# Nanobody swaps against a Streptomyces WXG100 protein

The target is a WXG100 family type VII secretion target from Streptomyces.

Target sequence: MASNISGADLEALNKLVNHFKSQKMNLESVFSGLNSASDESQAYWTGPLADKFRHEWASMKPHLQKIVDLLHEAHQASHTNHQNIHRATHGH

Starting nanobody, numbered sequentially along the chain rather than by an antibody scheme: QVQLQESGGGLVQPGGSLRLSCAASGSISGIDYMGWYRQDPGKGRELVALIRSSGNTAYAGSVKGRFTISRDNAKNTVYLEMSSLKPEDTAVYYCNAKKKIRVLIEEDFWGQGTQVTVSS

This is the structural model for those sequences.
Amino acid sequence: MASNISGADLEALNKLVNHFKSQKMNLESVFSGLNSASDESQAYWTGPLADKFRHEWASMKPHLQKIVDLLHEAHQASHTNHQNIHRATHGH
Amino acid sequence: QVQLQESGGGLVQPGGSLRLSCAASGSISGIDYMGWYRQDPGKGRELVALIRSSGNTAYAGSVKGRFTISRDNAKNTVYLEMSSLKPEDTAVYYCNAKKKIRVLIEEDFWGQGTQVTVSS
Repeated sequence: MASNISGADLEALNKLVNHFKSQKMNLESVFSGLNSASDESQAYWTGPLADKFRHEWASMKPHLQKIVDLLHEAHQASHTNHQNIHRATHGH
Repeated sequence: QVQLQESGGGLVQPGGSLRLSCAASGSISGIDYMGWYRQDPGKGRELVALIRSSGNTAYAGSVKGRFTISRDNAKNTVYLEMSSLKPEDTAVYYCNAKKKIRVLIEEDFWGQGTQVTVSS
């Protein structure tokens, strides 16, 4: 890891921090919408193909949640690194 | 934990009406969906109606226009107004609540059921 990071590098890191946060939020919105649609489809979409989709969606949900969790962790880690570098380059 | 208590079932004649209630208690923060399912002996539970905390609803085709689901958020209670009841509506009716833990991680809670019997 570089011991001396320029202001341009610090700005780029901050943009990455914000990107992780915004993409996590976008995925949460998409996944929440699909989950709601899947649950509500029980009212009007029935039969073997519908049951198969809802079963497969249910099996995929824990894996999709892990992607959201990864972005959360990436945001937290990059934010912490940004703060540490900022303090090291701006005194105290 | 969430506890769900159903009430309001009973015996009615065809064309009659009933109102089912389901009160939620316990750790109720995070409940988004509440709903009603019904079950004939030897069959799986079938969706009757769903309601979100926002008030958005969905109904099975077999009950649309006859049943109305509603929610009193202050009392944490969901209602099913059943009208124009038919013998095929005879079933045990179960209340369900889905508590959102994370965006795709949910817990389901079920009541013990209330019998609705429609016969002359």

All structures and binding outcomes here come from computation, not from experiment.

## Step 1: Y59S

Binder Y59, in CDR2, only grazes target A43. With serine there, the design is predicted to bind more tightly and becomes the parent, the design on which further swaps are made. S59 grazes the same alanine, so the contacts do not explain the gain.

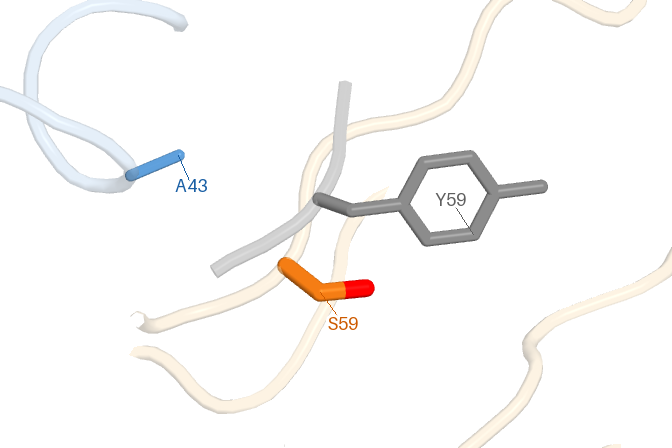
Y59S beside target A43, with the old side chain in gray, the new one in orange and the target in blue. Only one of the repeated predictions is pictured each time, with dashes for its possible hydrogen bonds; the text counts only contacts that most of the models share.

## Step 2: L104G

Binder L104, in CDR3, nestles against target F31, N35, K61 and L64, while its backbone hydrogen-bonds to target Q65. The glycine variant is predicted to bind far more weakly and is dropped. It has no reliable modelled pose. Glycine removes the whole side chain and loosens the backbone, which suggests that leucine anchors the loop in this partly hydrophobic patch.

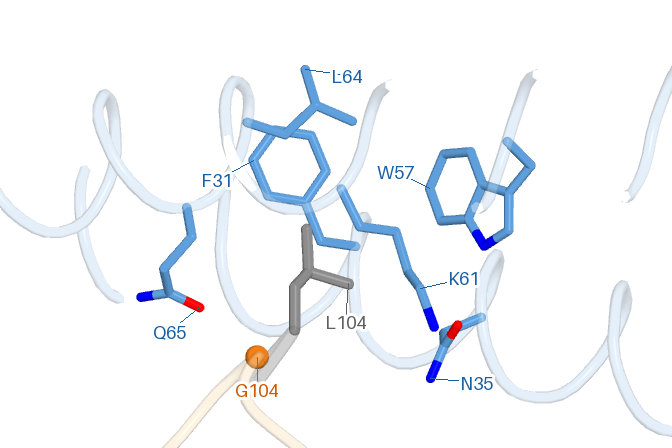
L104G overlaid on the parent's pose, with target F31, N35, W57, K61, L64 and Q65.

## Step 3: L104T

Threonine replaces the same leucine against target F31 and L64. Predicted binding is much weaker, and the parent keeps L104. The variant cannot be placed with confidence. Threonine is shorter, more polar and branched next to the backbone, so it probably cannot fill the space that leucine does.

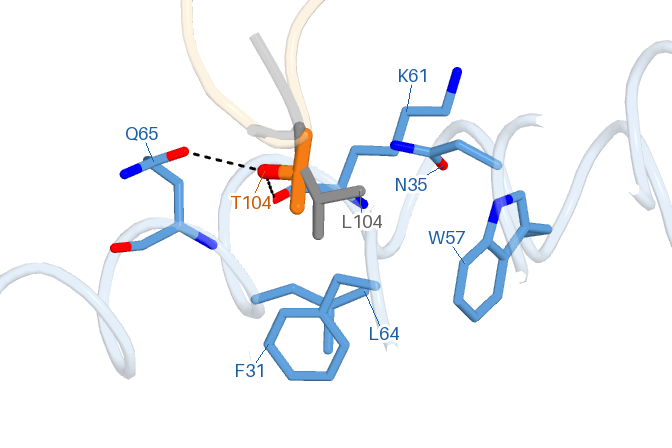
L104T among target F31, N35, W57, K61, L64 and Q65.

## Step 4: K98Q/R102N

Both binder residues are in CDR3. K98 forms a salt bridge with target D39, and R102 lies along target Q65 and forms one with D69. The pair is predicted to bind far more weakly and is not kept. No dependable pose emerges. Neutral amides cannot supply the charge pairing with these aspartates, though this step cannot say which loss matters more.

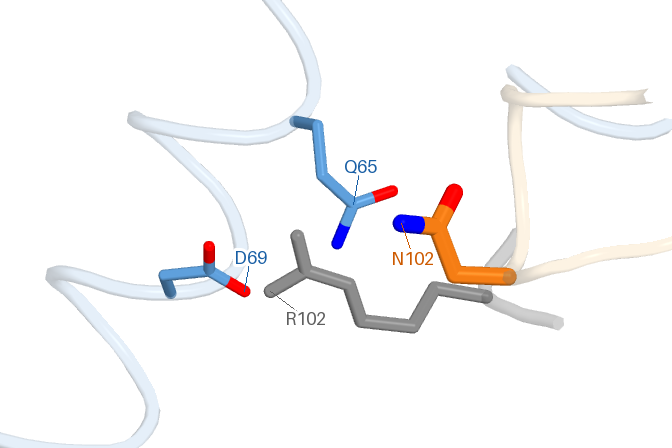
R102N near target Q65 and D69.

## Step 5: K98R

This swap changes the lysine paired with target D39 to arginine. Predicted binding is about the same, so K98 stays. R98 keeps the salt bridge but sits near the like charge of target K61. Binder R52 also gains packing against target S36 and a salt bridge with D39. The gains and the repulsion may cancel, and either basic residue seems acceptable.

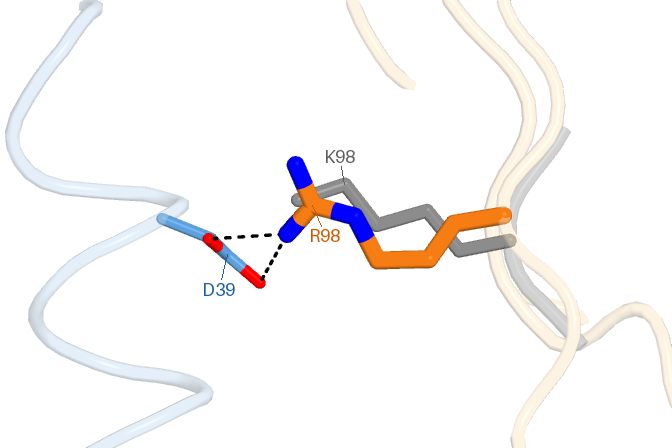
K98R beside target D39.

## Step 6: Y33S/R52K/R102N/L104I

Binder Y33, in CDR1, rests on target D39, and R52, in CDR2, hydrogen-bonds to target S36 and pairs with E40. Binder R102 and L104 hold target D69 and the F31/L64 patch, respectively. Together the swaps give much weaker predicted binding, and all are discarded. The pose is uncertain, and with every CDR altered, no single swap can be blamed.

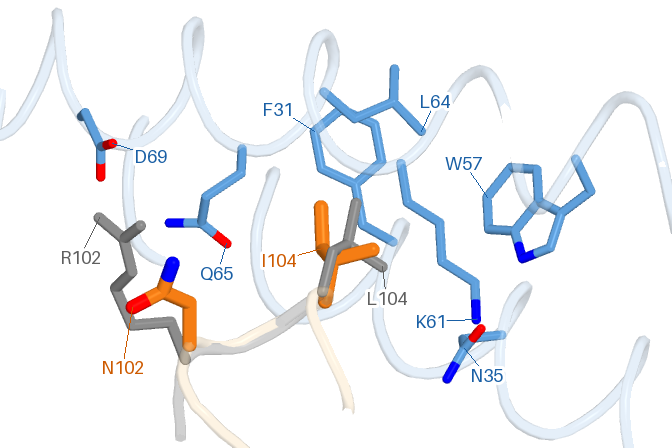
L104I and R102N with target F31, N35, W57, K61, L64, Q65 and D69.

## Step 7: R52Y

Binder R52 offers a hydrogen bond to target S36 and a salt bridge to E40. With tyrosine, the nanobody is predicted to bind more weakly, so arginine stays. Y52 leans against E40 but makes neither polar interaction. A neutral ring is probably a poorer partner for this polar, acidic stretch of helix.

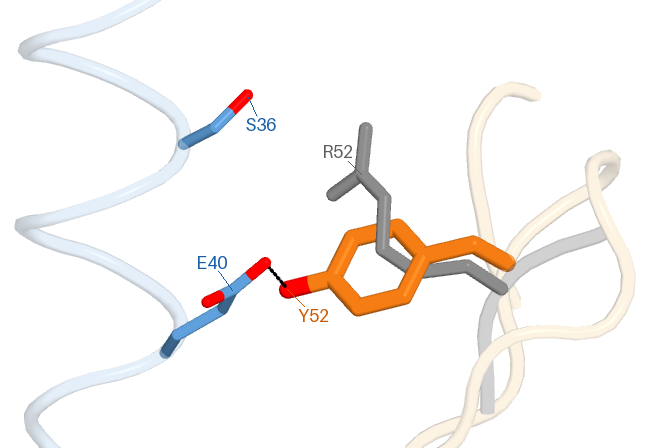
R52Y near target S36 and E40.

## Step 8: R102G

Here the only change is to the binder arginine that runs along target Q65 to reach D69. Predicted binding falls sharply, and the parent is unchanged. The model finds no convincing pose. Position 102 therefore matters in its own right, probably through its charge and reach, although glycine may also make CDR3 too flexible.

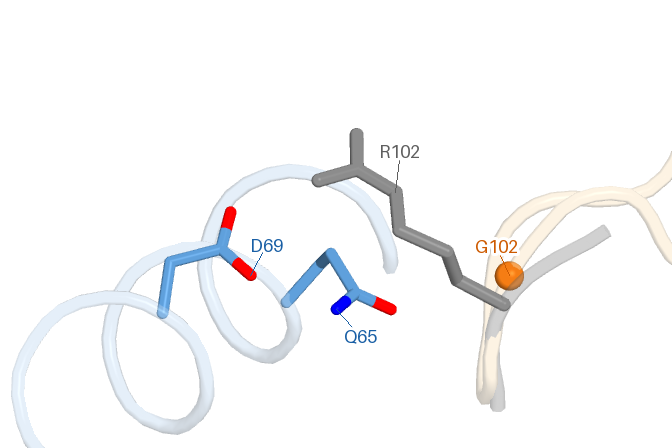
R102G near target Q65 and D69.

## Step 9: L50Y/K100H

Binder L50, in CDR2, sits against target E40, while K100, in CDR3, brushes target S32. This variant is predicted to bind more weakly and is set aside. Y50 still meets E40, H100 brushes target N35 instead, and binder Y33 loses its packing against target D39. The larger ring may displace Y33, but the histidine could also contribute to the loss.

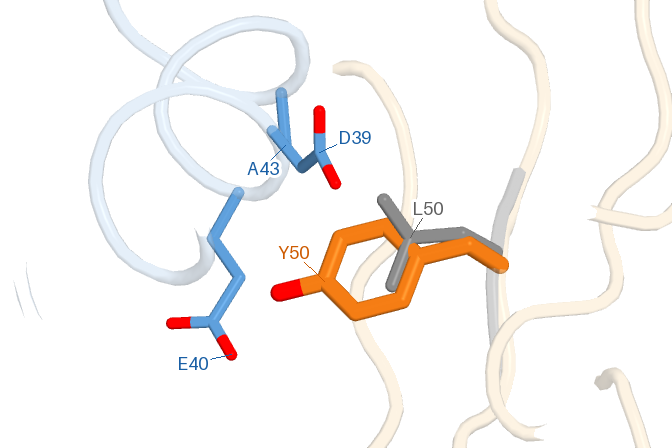
L50Y with target D39, E40 and A43.

## Step 10: L104D

Aspartate takes the place of the binder leucine lodged among target F31, N35, K61 and L64. The result is far weaker predicted binding, and leucine is retained. No pose can be trusted. Burying a carboxylate beside phenylalanine and leucine is likely costly, and the nearby target K61 does not appear to compensate.

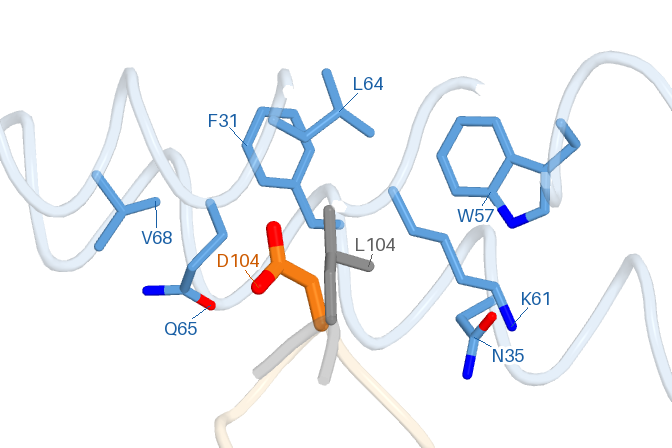
L104D among target F31, N35, W57, K61, L64, Q65 and V68.

## Step 11: V103H

Binder V103, in CDR3, fits against target E28 and S32. The histidine variant is predicted to bind much more weakly and is dropped. Its placement on the target is unresolved. The ring may be too bulky for this spot, and crowding here could also unseat the neighboring L104.

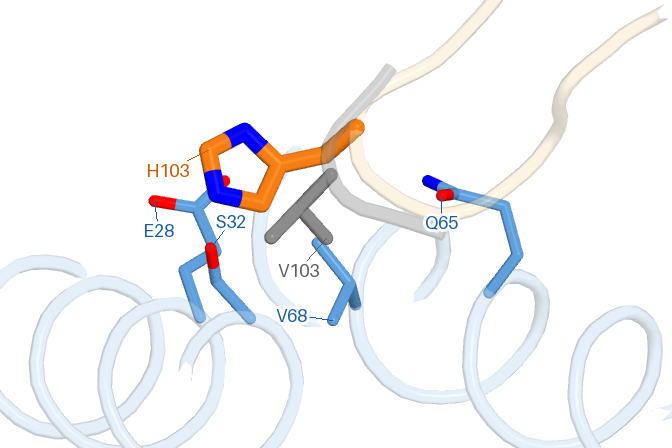
V103H with target E28, S32, Q65 and V68.

## Step 12: A58L/L104I

Binder A58, in CDR2, makes slight contact with target A43, and L104 occupies the F31/L64 patch. Predicted binding is far weaker, so neither swap is carried forward.

I104 keeps the leucine's contacts, including the backbone hydrogen bond, and L58 rests against target E40 and A43. Binder V103 loses its packing against target S32 but gains a backbone hydrogen bond to Q65, and binder I105 now meets target K61. These contacts do not account for so large a loss. Isoleucine's branching may shift the loop, or L58 may be too large, but the two effects cannot be separated.

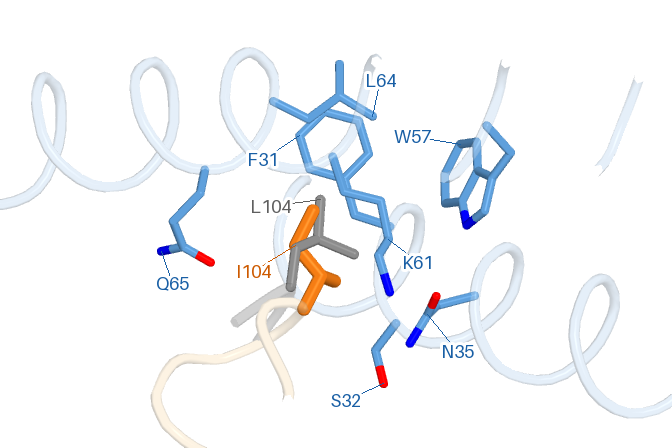
L104I among target F31, S32, N35, W57, K61, L64 and Q65.

## Step 13: L50I/R52D/S59G/L104F

In the binder's CDR2, L50 and R52 engage target E40, R52 also bonds to S36, and S59 skims A43. Binder L104 sits against target F31 and L64. The combination is predicted to bind far more weakly and is discarded. It yields no credible pose. D52 would bring negative charge toward E40, and F104 may overfill its site, but neither is tested alone.

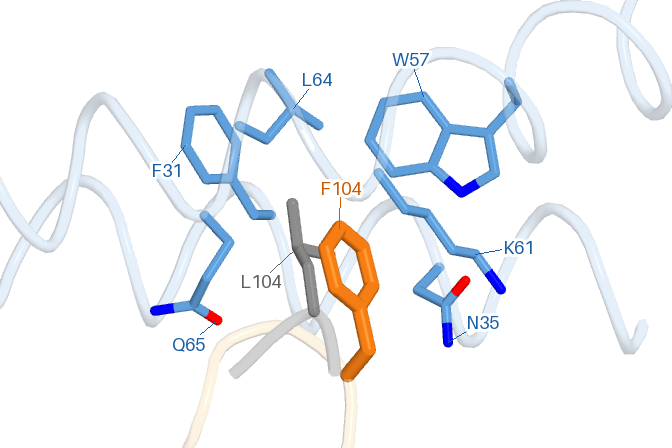
L104F among target F31, N35, W57, K61, L64 and Q65.

## Step 14: L50I/R102S/L104D/I105S

Binder L50 touches target E40. In CDR3, R102 pairs with target D69, L104 fills the F31/L64 patch, and I105 lies against Q65. Much weaker binding is predicted, and the parent stands. The modelled pose is again unreliable. L104D caused a large loss by itself in step 10, so this result says little about the other swaps.

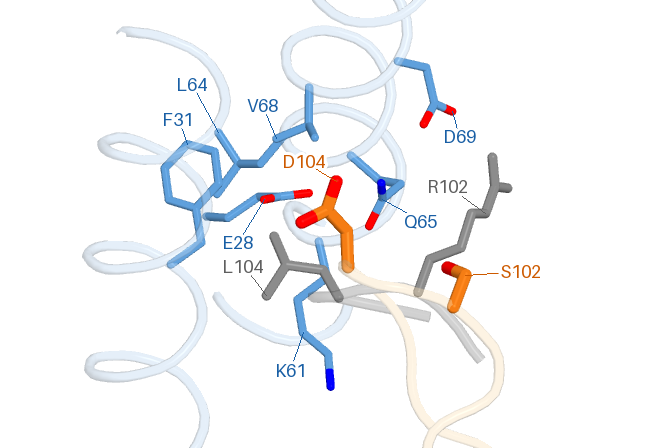
L104D and R102S overlaid on the parent's pose, with target E28, F31, K61, L64, Q65, V68 and D69.

## Step 15: I28T/R102K

Binder I28, in CDR1, has no lasting contact with the target, while R102 meets target Q65 and D69. This design is predicted to bind more tightly and becomes the parent, carrying both swaps along with S59.

K102 preserves the packing and the salt bridge, and T28 still makes no stable contact. Elsewhere, binder Y33 settles against target E40 while R52 loses its salt bridge to that residue. Lysine appears to supply the length and charge that position 102 needs, but the gain cannot be assigned to either swap.

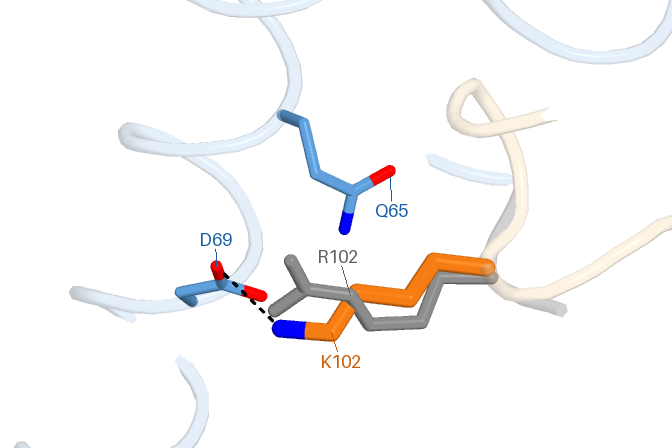
R102K beside target Q65 and D69.

## Step 16: L50I/R52A/K98Y/L104V

In the new parent, binder L50 lightly touches target D39, E40 and Q42, R52 hydrogen-bonds to S36, and K98 grazes D39. The patch around binder L104 now includes target W57. Predicted binding drops steeply, and none of the swaps is kept. No well-defined pose remains. Shortening the leucine and removing positive charges near the acidic surface are both plausible causes.

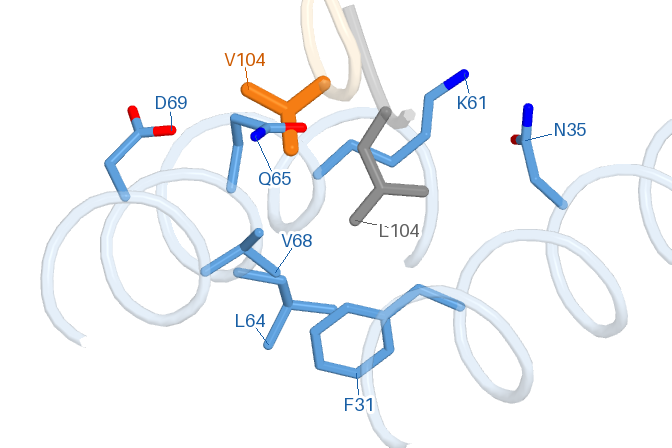
L104V overlaid on the parent's pose, with target F31, N35, K61, L64, Q65, V68 and D69.

## Step 17: S59I/V103T

Binder S59 skims target A43, and V103 rests against target E28 and S32. The variant is predicted to bind about as tightly as the parent, which stays in place.

I59 remains marginal. T103 keeps the valine's packing and adds a backbone hydrogen bond to target Q65, and binder G61 forms a backbone-to-backbone bond with target A43. The added bonds bring no clear net benefit. Threonine has nearly the shape of valine, which may explain why it is accommodated where histidine is not.

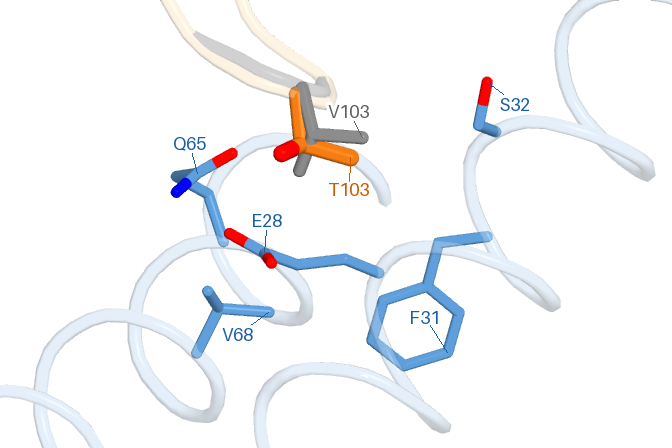
V103T with target E28, F31, S32, Q65 and V68.

## Step 18: N56K/A58V/S59Y/I105E

In the binder's CDR2, N56 has no consistent target contact, A58 now sits against target E40, and S59 grazes A43. In CDR3, I105 lies against target Q65. With these swaps the nanobody is predicted to bind more tightly, and all are carried forward.

K56 forms a new salt bridge with target E40, and V58 keeps the packing there. The restored Y59 only brushes A43, and E105 makes just slight contact with Q65. The new charge pair is a plausible source of the gain, though no variant isolates it.

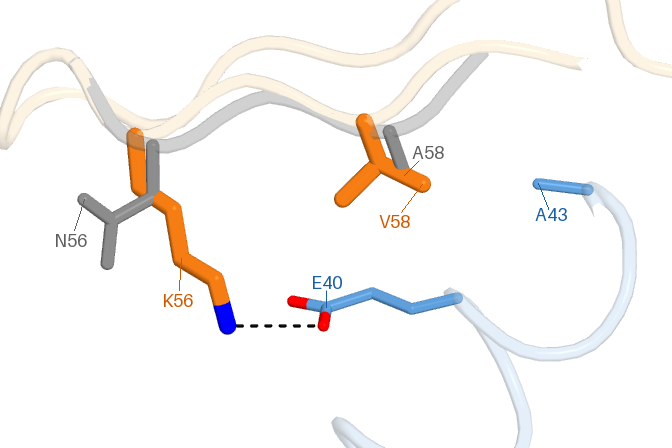
A58V and N56K with target E40 and A43.

## The resulting design

The step 18 design is the best overall. It differs from the start by I28T/N56K/A58V/R102K/I105E, with position 59 back to tyrosine. It is predicted to bind far more tightly than the starting nanobody, and its interface is modelled with confidence.

Final sequence: QVQLQESGGGLVQPGGSLRLSCAASGSTSGIDYMGWYRQDPGKGRELVALIRSSGKTVYAGSVKGRFTISRDNAKNTVYLEMSSLKPEDTAVYYCNAKKKIKVLEEEDFWGQGTQVTVSS

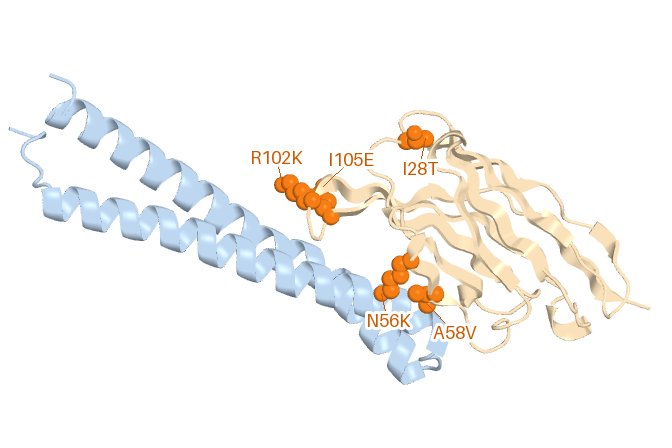
The whole final complex, with the target in pale blue, the binder in pale orange and the side chains that differ from the start as orange spheres.

## What this target wants from a binder

The predictions favor a CDR3 built around binder 102 to 104. Position 104 suits leucine, set against target F31, N35, K61 and L64 with a backbone hydrogen bond to Q65. Position 102 suits a long basic side chain, lysine or arginine, that reaches target D69. Position 103 suits a compact, branched residue against target E28 and S32: valine, or apparently threonine.

Around target S36, D39 and E40, the predictions favor positive charge with modest packing. Binder 98 accepts lysine or arginine, and 52 prefers arginine to tyrosine. The best design surrounds E40 with binder Y33, L50, K56 and V58. Positions 59 and 105 seem more permissive.

Binder framework residues Y37 and L47 meet target Q42, with L47 also covering A43, and binder E106 bonds to target N35 and K61 despite lying near the like charge of D39. These contacts appear in both the starting and final models, but the residues are never varied, so their importance is untested.

The predictions argue most clearly against glycine, threonine or aspartate at 104, glycine at 102 and histidine at 103. Isoleucine, valine and phenylalanine at 104, and short neutral polar residues at 102, also accompany large predicted losses, though only in combination with other swaps.